Antibody mutations against a DUF2384 domain-containing protein from Dyella solisilvae

The target, whose residues carry no prefix: MPHQNEFPSTDFARKARSPMADLDRVILAASEVALDRRKVMEWLEEPLAAFRGKTPLQLVAEGQADDLLAYIASVESGFVG

The starting antibody Fv, numbered sequentially along its heavy (H:) and light (L:) chains: VH: QVQLVQSGAEVKKPGSSVKVSCKASGGTINDYKISWVRQAPGQGLEWMGWIVAILDLTNYAQKFQGRVIITADESSNTAYMELNSLKSEDTAVYYCAKGKLKYRGGVISLRFSDLDIWGQGTMVTVSS VL: DIVLTQTPLSLPVSLGDQASISCRSSQSELYSPEMMAVHWYLQKPGQSPKLLIYKVSNRASGVPDRFSGSGSGTDFTLKISRVEAEDLGVYFCSQDVLGLVITFGAGTKLELK

Folding the sequences together gives this model.
């Protein structure tokens, strides 16, 4: 028997992604490892080999901030572990 | 000399969609960051999003995420903005506007959104 | 998100007056000055906006030198040294953070007394 699929879709569009919130999260995370915010600004436009040459700012614009945050966390803890 | 020419005025019903075009001449859309900005009657300017066509990269204002789709067709040198699920408060003039892309170290910089050339605007009226 | 507060909302002048328009940013402490850019536009009645000043103080091509922009931190100013009739209209400031999101101020209408 076919499954009835007439239920209303979840309203995910009402929880739209915020590019500024994503940028804020990334800046905060990068600032935890950098002493100078000018270094963070320069880093936001430097290509990352881990992301096939995309810059952190491009990743934020694409909605990939979570992957970038995970990367920052791995770099921060890389020698501990 | 670069120009941005937009499609003509539209009258729409609530719940429908509109797609506004923005054709570049005197330059190639691949050299631009194209923003869409609207202005309701008697109101200020409201940024909706941008596209960097050469990167196939879009970014949308949070308010419009999920309702707006910005695209580009390189072969026709035209950018498009589609706004879905129209409401009366979407009645506005819709502008496309460009900024020039810059390269830093072989990579396209997204930095700075000064809008140096604007289209003539497209009036979209949403009424029953 | 950043909020831009323009003051005044209406600025009545006589021709030849100096005019000054303020734009104040709600800037997060997370952003260094180099991450942010402030721009100014003039919109005359029935026309599209036109860029006047980019990146705080740079005049766009063809903009007369009676227009100047300045500012730092959260406070930015557009000055017109001697207002001419062609300068009347609505002035908007805008701010972007690294070109990601653009915010506009509400506008200042420059008009004759």
């Amino acid at each position: 028997m076919p499954h009835q699929n007439e239920f209303p879709s979840t309203d995910f569009a009402r929880k739209a992604r915020s590019p500024m919130a994503d940028l804020d999260r990334v800046i905060l995370a990068a600032s935890e490892v950098a002493l100078d915010r000018r270094k963070v600004m320069e880093w936001l436009e430097e290509p990352l080999a881990a992301f096939r040459g995309k810059t952190p700012l491009q990743l934020v614009a694409e909605g990939q901030a979570d992957d970038l945050l995970a990367y920052i966390a791995s770099v921060e803890s890389g020698f501990v572990g | 000399q670069v120009q941005l020419v937009q499609s003509g005025a539209e009258v729409k019903k609530p719940g429908s969609s509109v797609k506004v075009s923005c054709k570049a001449s005197g330059g190639t859309i691949n050299d631009y960051k194209i923003s869409w900005v609207r202005q309701a009657p008697g109101q200020g300017l409201e940024w909706m999003g941008w596209i960097v066509a050469i990167l196939d990269l879009t970014n949308y204002a949070q308010k419009f995420q999920g309702r707006v789709i910005i695209t580009a067709d390189e072969s026709s040198n035209t950018a498009y903005m589609e706004l879905n699920s129209l409401k009366s408060e979407d009645t506005a003039v819709y502008y496309c506007a460009k900024g020039k892309l810059k390269y830093r170290g072989g990579v396209i910089s997204l930095r700075f959104s000064d809008l140096d050339i604007w289209g003539q605007g497209t009036m979209v009226t949403v009424s029953s | 998100d950043i909020v831009l507060t323009q003051t005044p909302l209406s600025l009545p002048v006589s021709l030849g007056d100096q005019a000054s328009i303020s734009c104040r940013s709600s800037q997060s402490e997370l952003y260094s000055p180099e991450m942010m850019a402030v721009h100014w536009y003039l919109q005359k009645p029935g026309q599209s906006p036109k860029l006047l000043i980019y990146k705080v103080s740079n005049r766009a091509s063809g903009v007369p030198d009676r227009f100047s922009g300045s500012g730092s931190g959260t406070d930015f100013t557009l000055k017109i040294s001697r207002v001419e009739a062609e300068d009347l209209g609505v002035y908007f400031c805008s701010q972007d953070v690294l070109g990601l999101v653009i915010t506009f101020g509400a506008g200042t209408k420059l008009e004759l007394k």

Every structure and outcome here comes from computation, and none from a laboratory measurement.

What does L:M35Y do in the first round? This CDR-L1 methionine rests against the target's V40 and M41. The variant ranks about level with the starting design and is not kept. Tyrosine holds on to M41 but leaves V40, so the ring seems to fit without adding anything.

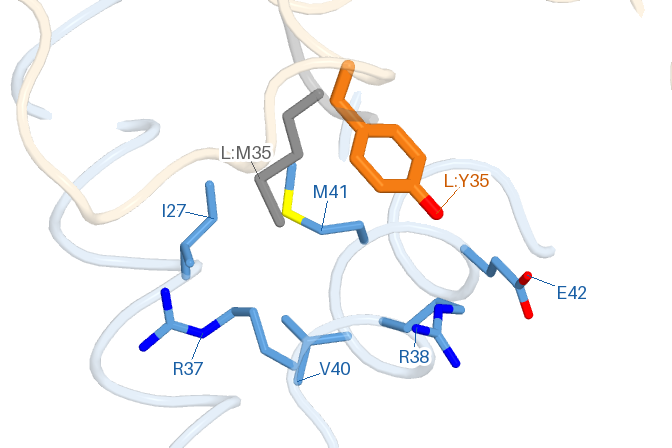
L:M35Y beside target residues including V40 and M41, with the old side chain gray, the new one orange and the target's residues blue. The close-ups each come from a single predicted structure, whose polar contacts are dashed; some don't hold up in repeat predictions, and the text doesn't count them.

How does H:T58I/L:L98K fare? H:T58 in CDR-H2 only grazes A61, while L:L98 in CDR-L3 lies against the target's L57. The pair scores far below the parent sequence, and the model cannot place the antibody reliably. A charge facing a hydrophobic neighbor is a plausible cause, though the two mutations cannot be separated.

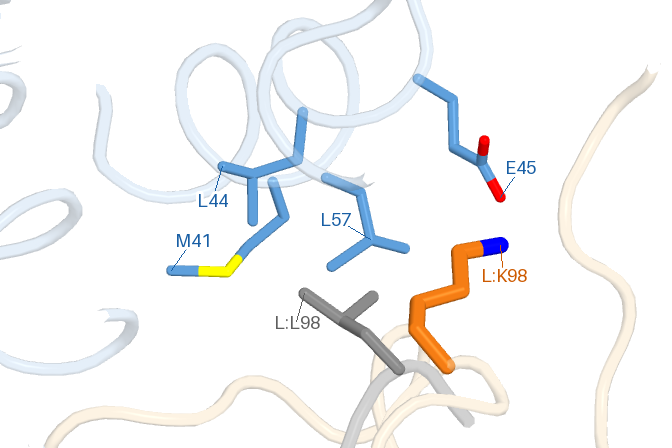
L:L98K with target residues M41, L44, E45 and L57.

What happens with L:E34L/L:L100R? L:E34 in CDR-L1 forms a salt bridge with R38 and touches M41, and L:L100 in CDR-L3 nestles among P19, L23, L57 and A61. The modelled interaction gets much weaker, with no dependable arrangement of the complex. Arginine probably suits that nonpolar patch badly, although the removed salt bridge could also matter.

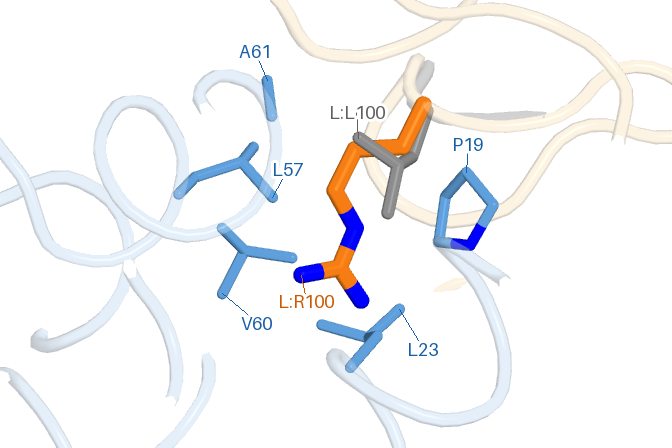
L:L100R laid onto the earlier design's pose, near target P19, L23, L57, V60 and A61.

And H:R111K/L:L100F? H:R111 in CDR-H3 lies along M41 and pairs with E45, while L:L100 occupies the same nonpolar patch. This round ranks worse. Lysine still reaches both residues but loses the salt bridge, and phenylalanine keeps the leucine's contacts and adds V60. Either the lost ion pair or the ring's bulk could be responsible.

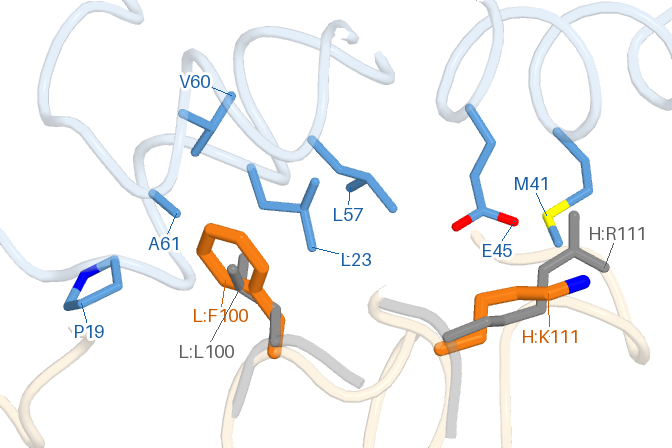
L:L100F and H:R111K with target residues including L23, M41, E45, L57 and V60.

What comes of L:L30N/L:V101I? L:L30 in CDR-L1 leans on D24 and I27, with a backbone hydrogen bond to R37, and L:V101 in CDR-L3 covers P19 and M20. The pair is predicted to destabilize the complex. Isoleucine preserves the valine's contacts, whereas asparagine merely brushes I27 and loses the hydrogen bond, which makes L:L30N the likelier cause.

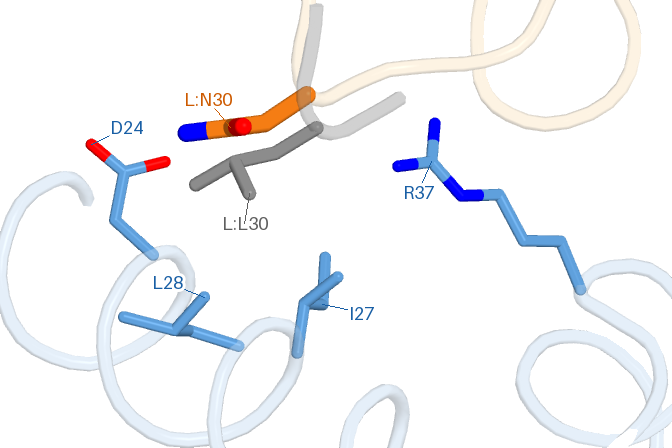
L:L30N with target D24, I27, L28 and R37.

How does the complex respond to H:N59S/L:E34R? H:N59 in CDR-H2 touches P19, and L:E34 pairs with R38. The ranking hardly moves, so the parent sequence stays. Serine only skims P19 and A61, and arginine finds no lasting partner on the target. The R38 salt bridge therefore looks dispensable, pointing to L:L100R as the main trouble in round three.

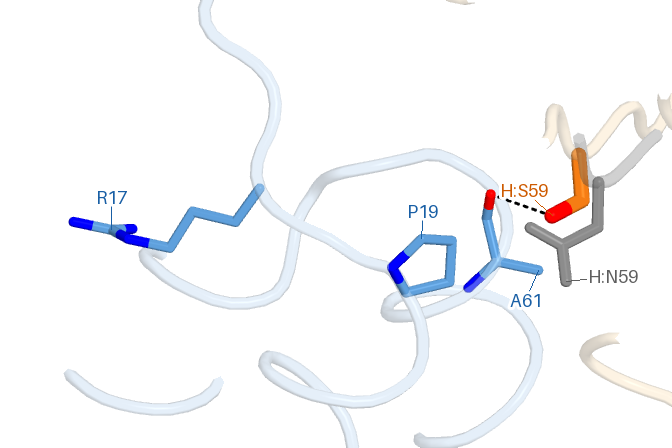
H:N59S with target R17, P19 and A61.

What about L:A37P? This CDR-L1 alanine makes no consistent contact with the target. The modelled interaction gets stronger, and the variant becomes the parent sequence. Proline does not reach the target either, but L:Y31 gains contact with L23 and a hydrogen bond to the backbone of D24, and L:I2 meets M20. Proline restricts backbone motion, so it may help by steadying the loop.

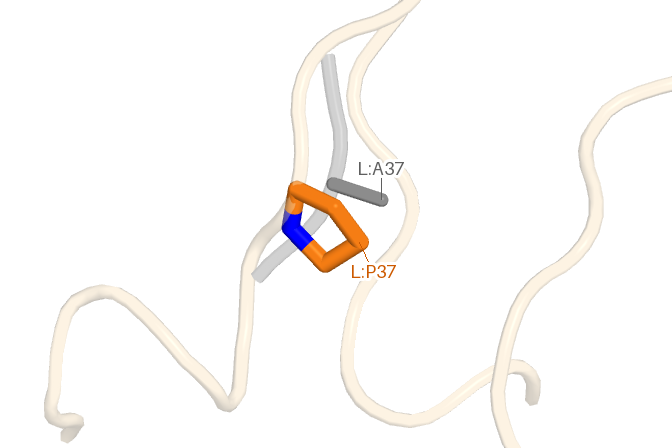
L:A37P, with no target residue close enough to be drawn.

Where does L:L30F/L:L98D land? In the new parent sequence, L:L30 sits against D24, I27 and L28, and L:L98 against L23, L44 and L57. It lands far below, and the prediction settles on no trustworthy pose. Burying aspartate among leucines should be costly, echoing the lysine tried there, though phenylalanine may also fit poorly.

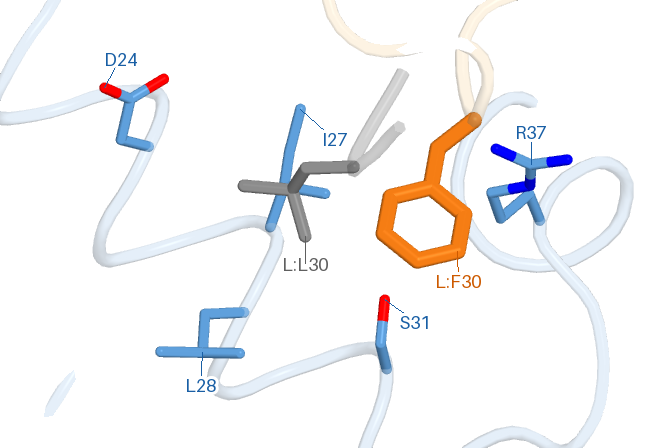
L:L30F laid onto the earlier design's pose, near target D24, I27, L28 and R37.

What is the effect of L:L30P/L:L100E? The first leucine contacts D24, I27 and L28, and the second now contacts L23, L57 and V60. The combination is predicted to be very harmful, again leaving the antibody's placement uncertain. Glutamate would bring charge into a hydrophobic patch, and proline could distort CDR-L1; either might be enough.

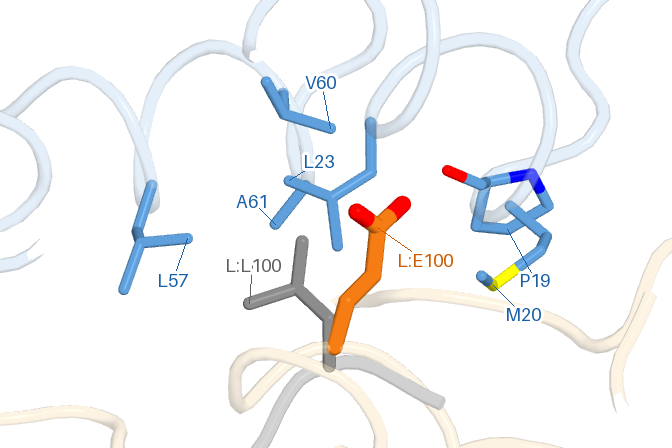
L:L100E laid onto the earlier design's pose, near target residues including L23, L57 and V60.

How do those two leucines respond to L:L30W/L:L100A? They start from the same contacts, around I27 and around L57. The variant ranks much worse. Tryptophan spreads over I27, R37, V40 and M41, with a backbone hydrogen bond to R37, while alanine scarcely reaches P19 and L23. L:I2 and L:Y31 also lose M20. An underfilled patch and a displaced CDR-L1 are both possible explanations.

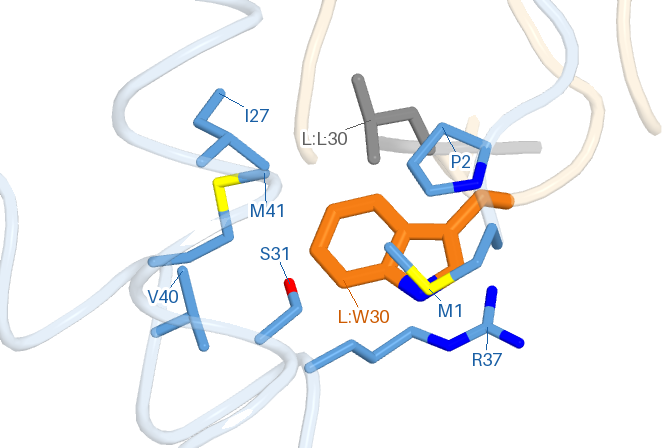
L:L30W with target residues including I27, R37, V40 and M41.

What follows from H:V107G/L:Y31V? H:V107 in CDR-H3 touches P47, and L:Y31 lies across M20, L23, D24 and I27, hydrogen bonding to D24. The pair is predicted to be harmless but no improvement, and is set aside. Glycine loses P47, and valine makes only glancing contact with L23, I27 and M41. Neither original side chain seems essential, although new contacts from L:S32 to M41 and L:L100 to P19 may compensate.

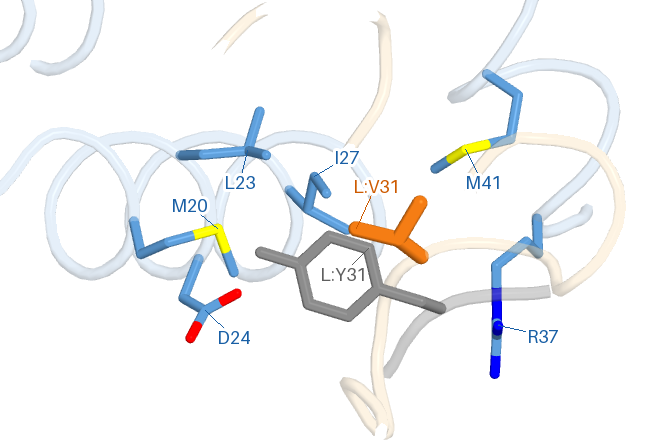
L:Y31V with target residues including M20, L23, D24, I27 and M41.

What does H:L110E do? This CDR-H3 leucine rests on L57 and Q58, and its backbone hydrogen bonds to E45. The variant scores far below the parent sequence, with no reliable pose. As the only mutation, it accounts for the drop, probably because it replaces hydrophobic packing with a negative charge close to E45.

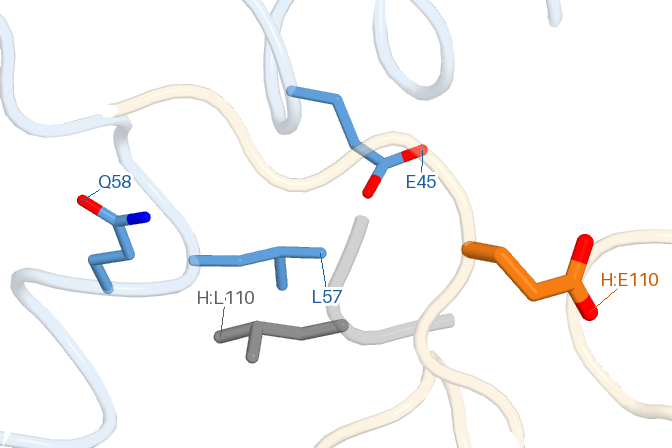
H:L110E laid onto the earlier design's pose, near target E45, L57 and Q58.

How does H:T58A/H:Y103K compare? H:T58 grazes A61, and H:Y103 in CDR-H3 has no persistent target contact. The pair ranks better, and both mutations join the parent sequence. Alanine still only grazes A61 and lysine stays clear of the target, while framework residues H:Q62 and H:Q65 pick up A16 and R17, respectively. The mutated residues' contacts do not explain the gain, and neither can be credited alone.

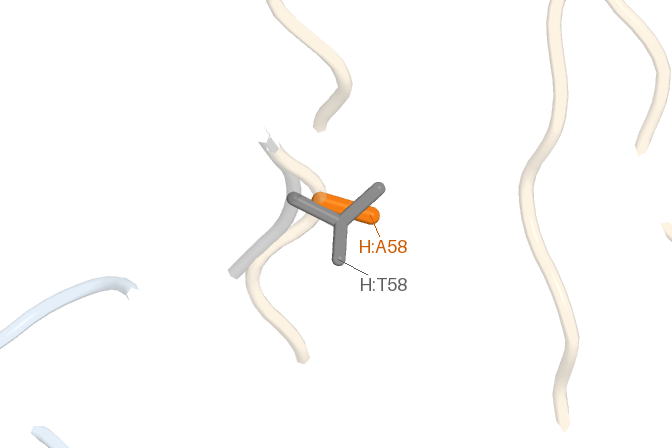
H:T58A, with no target residue near enough to be drawn.

What happens with H:R111Y/L:Y31F? At this stage H:R111 lies against M41 and E45, and L:Y31 spans M20, L23, D24 and I27, with hydrogen bonding to D24. The modelled interaction is essentially unchanged, and neither mutation is kept. The new tyrosine retains M41 and E45, adds L57 and hydrogen bonds to the backbone of M41. Phenylalanine keeps the packing without the hydrogen bonding, again suggesting that the L:Y31 hydroxyl is optional.

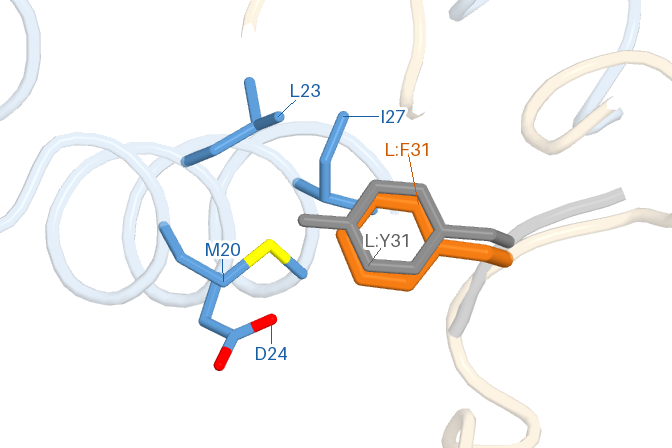
L:Y31F with target M20, L23, D24 and I27.

And H:G99D/L:M35Y? H:G99 in CDR-H3 has no regular contact with the target, while L:M35 now touches R37 and M41. The pair is predicted to stabilize the complex, and both mutations are kept. Aspartate stays off the target, but tyrosine rests on M41 and E42 and hydrogen bonds to E42, and H:R111 gains salt bridges to E42 and E45. This polar network may explain the gain. Since L:M35Y alone was neutral in round one, it may depend on H:G99D or on the mutations adopted in between.

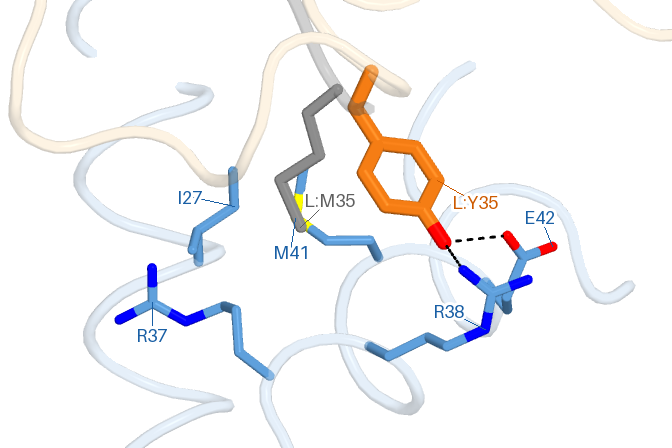
L:M35Y with target I27, R37, R38, M41 and E42.

Which design ranks best overall? The one carrying H:T58A/H:G99D/H:Y103K/L:M35Y/L:A37P, which ranks far above the start and has a confidently predicted interface. Of these mutations, only L:M35Y makes substantial target contact, so the others may act through loop shape or overall charge.

Its sequence is: VH: QVQLVQSGAEVKKPGSSVKVSCKASGGTINDYKISWVRQAPGQGLEWMGWIVAILDLANYAQKFQGRVIITADESSNTAYMELNSLKSEDTAVYYCAKDKLKKRGGVISLRFSDLDIWGQGTMVTVSS VL: DIVLTQTPLSLPVSLGDQASISCRSSQSELYSPEYMPVHWYLQKPGQSPKLLIYKVSNRASGVPDRFSGSGSGTDFTLKISRVEAEDLGVYFCSQDVLGLVITFGAGTKLELK

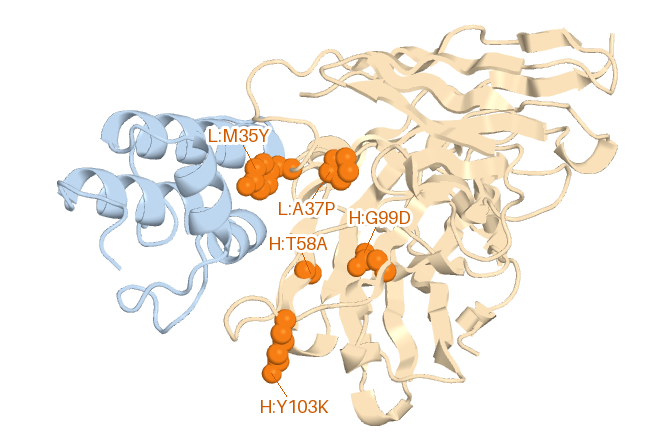
The whole final complex, with the target pale blue, the binder pale orange and side chains that differ from the start as orange spheres.

What does this target want from a binder? The predictions favor leucine-sized hydrophobic side chains on its nonpolar helical face: H:L110 against L57 and Q58, L:L100 among P19, L23, L57 and A61, and L:L98, which ends up against M41. They also favor keeping L:L30, although it is not among the final contacts. The case is clearest for H:L110, since the other leucines were only changed alongside a second mutation.

At the acidic E42 and E45, the best model favors positive charges and hydrogen bond donors: H:R104, H:S109, H:R111 and L:Y35, plus the backbone of H:L110. Tyrosine appears tolerable at H:111, and L:Y31, L:E34, H:N59 and H:V107 seem to allow some change. Proline at L:37 is favored despite lying off the interface.

Above all, the predictions argue against charge at H:110, L:98 or L:100, since every variant with one there ranks far worse. Making L:100 larger or smaller, or replacing L:L30, also accompanies a worse ranking every time.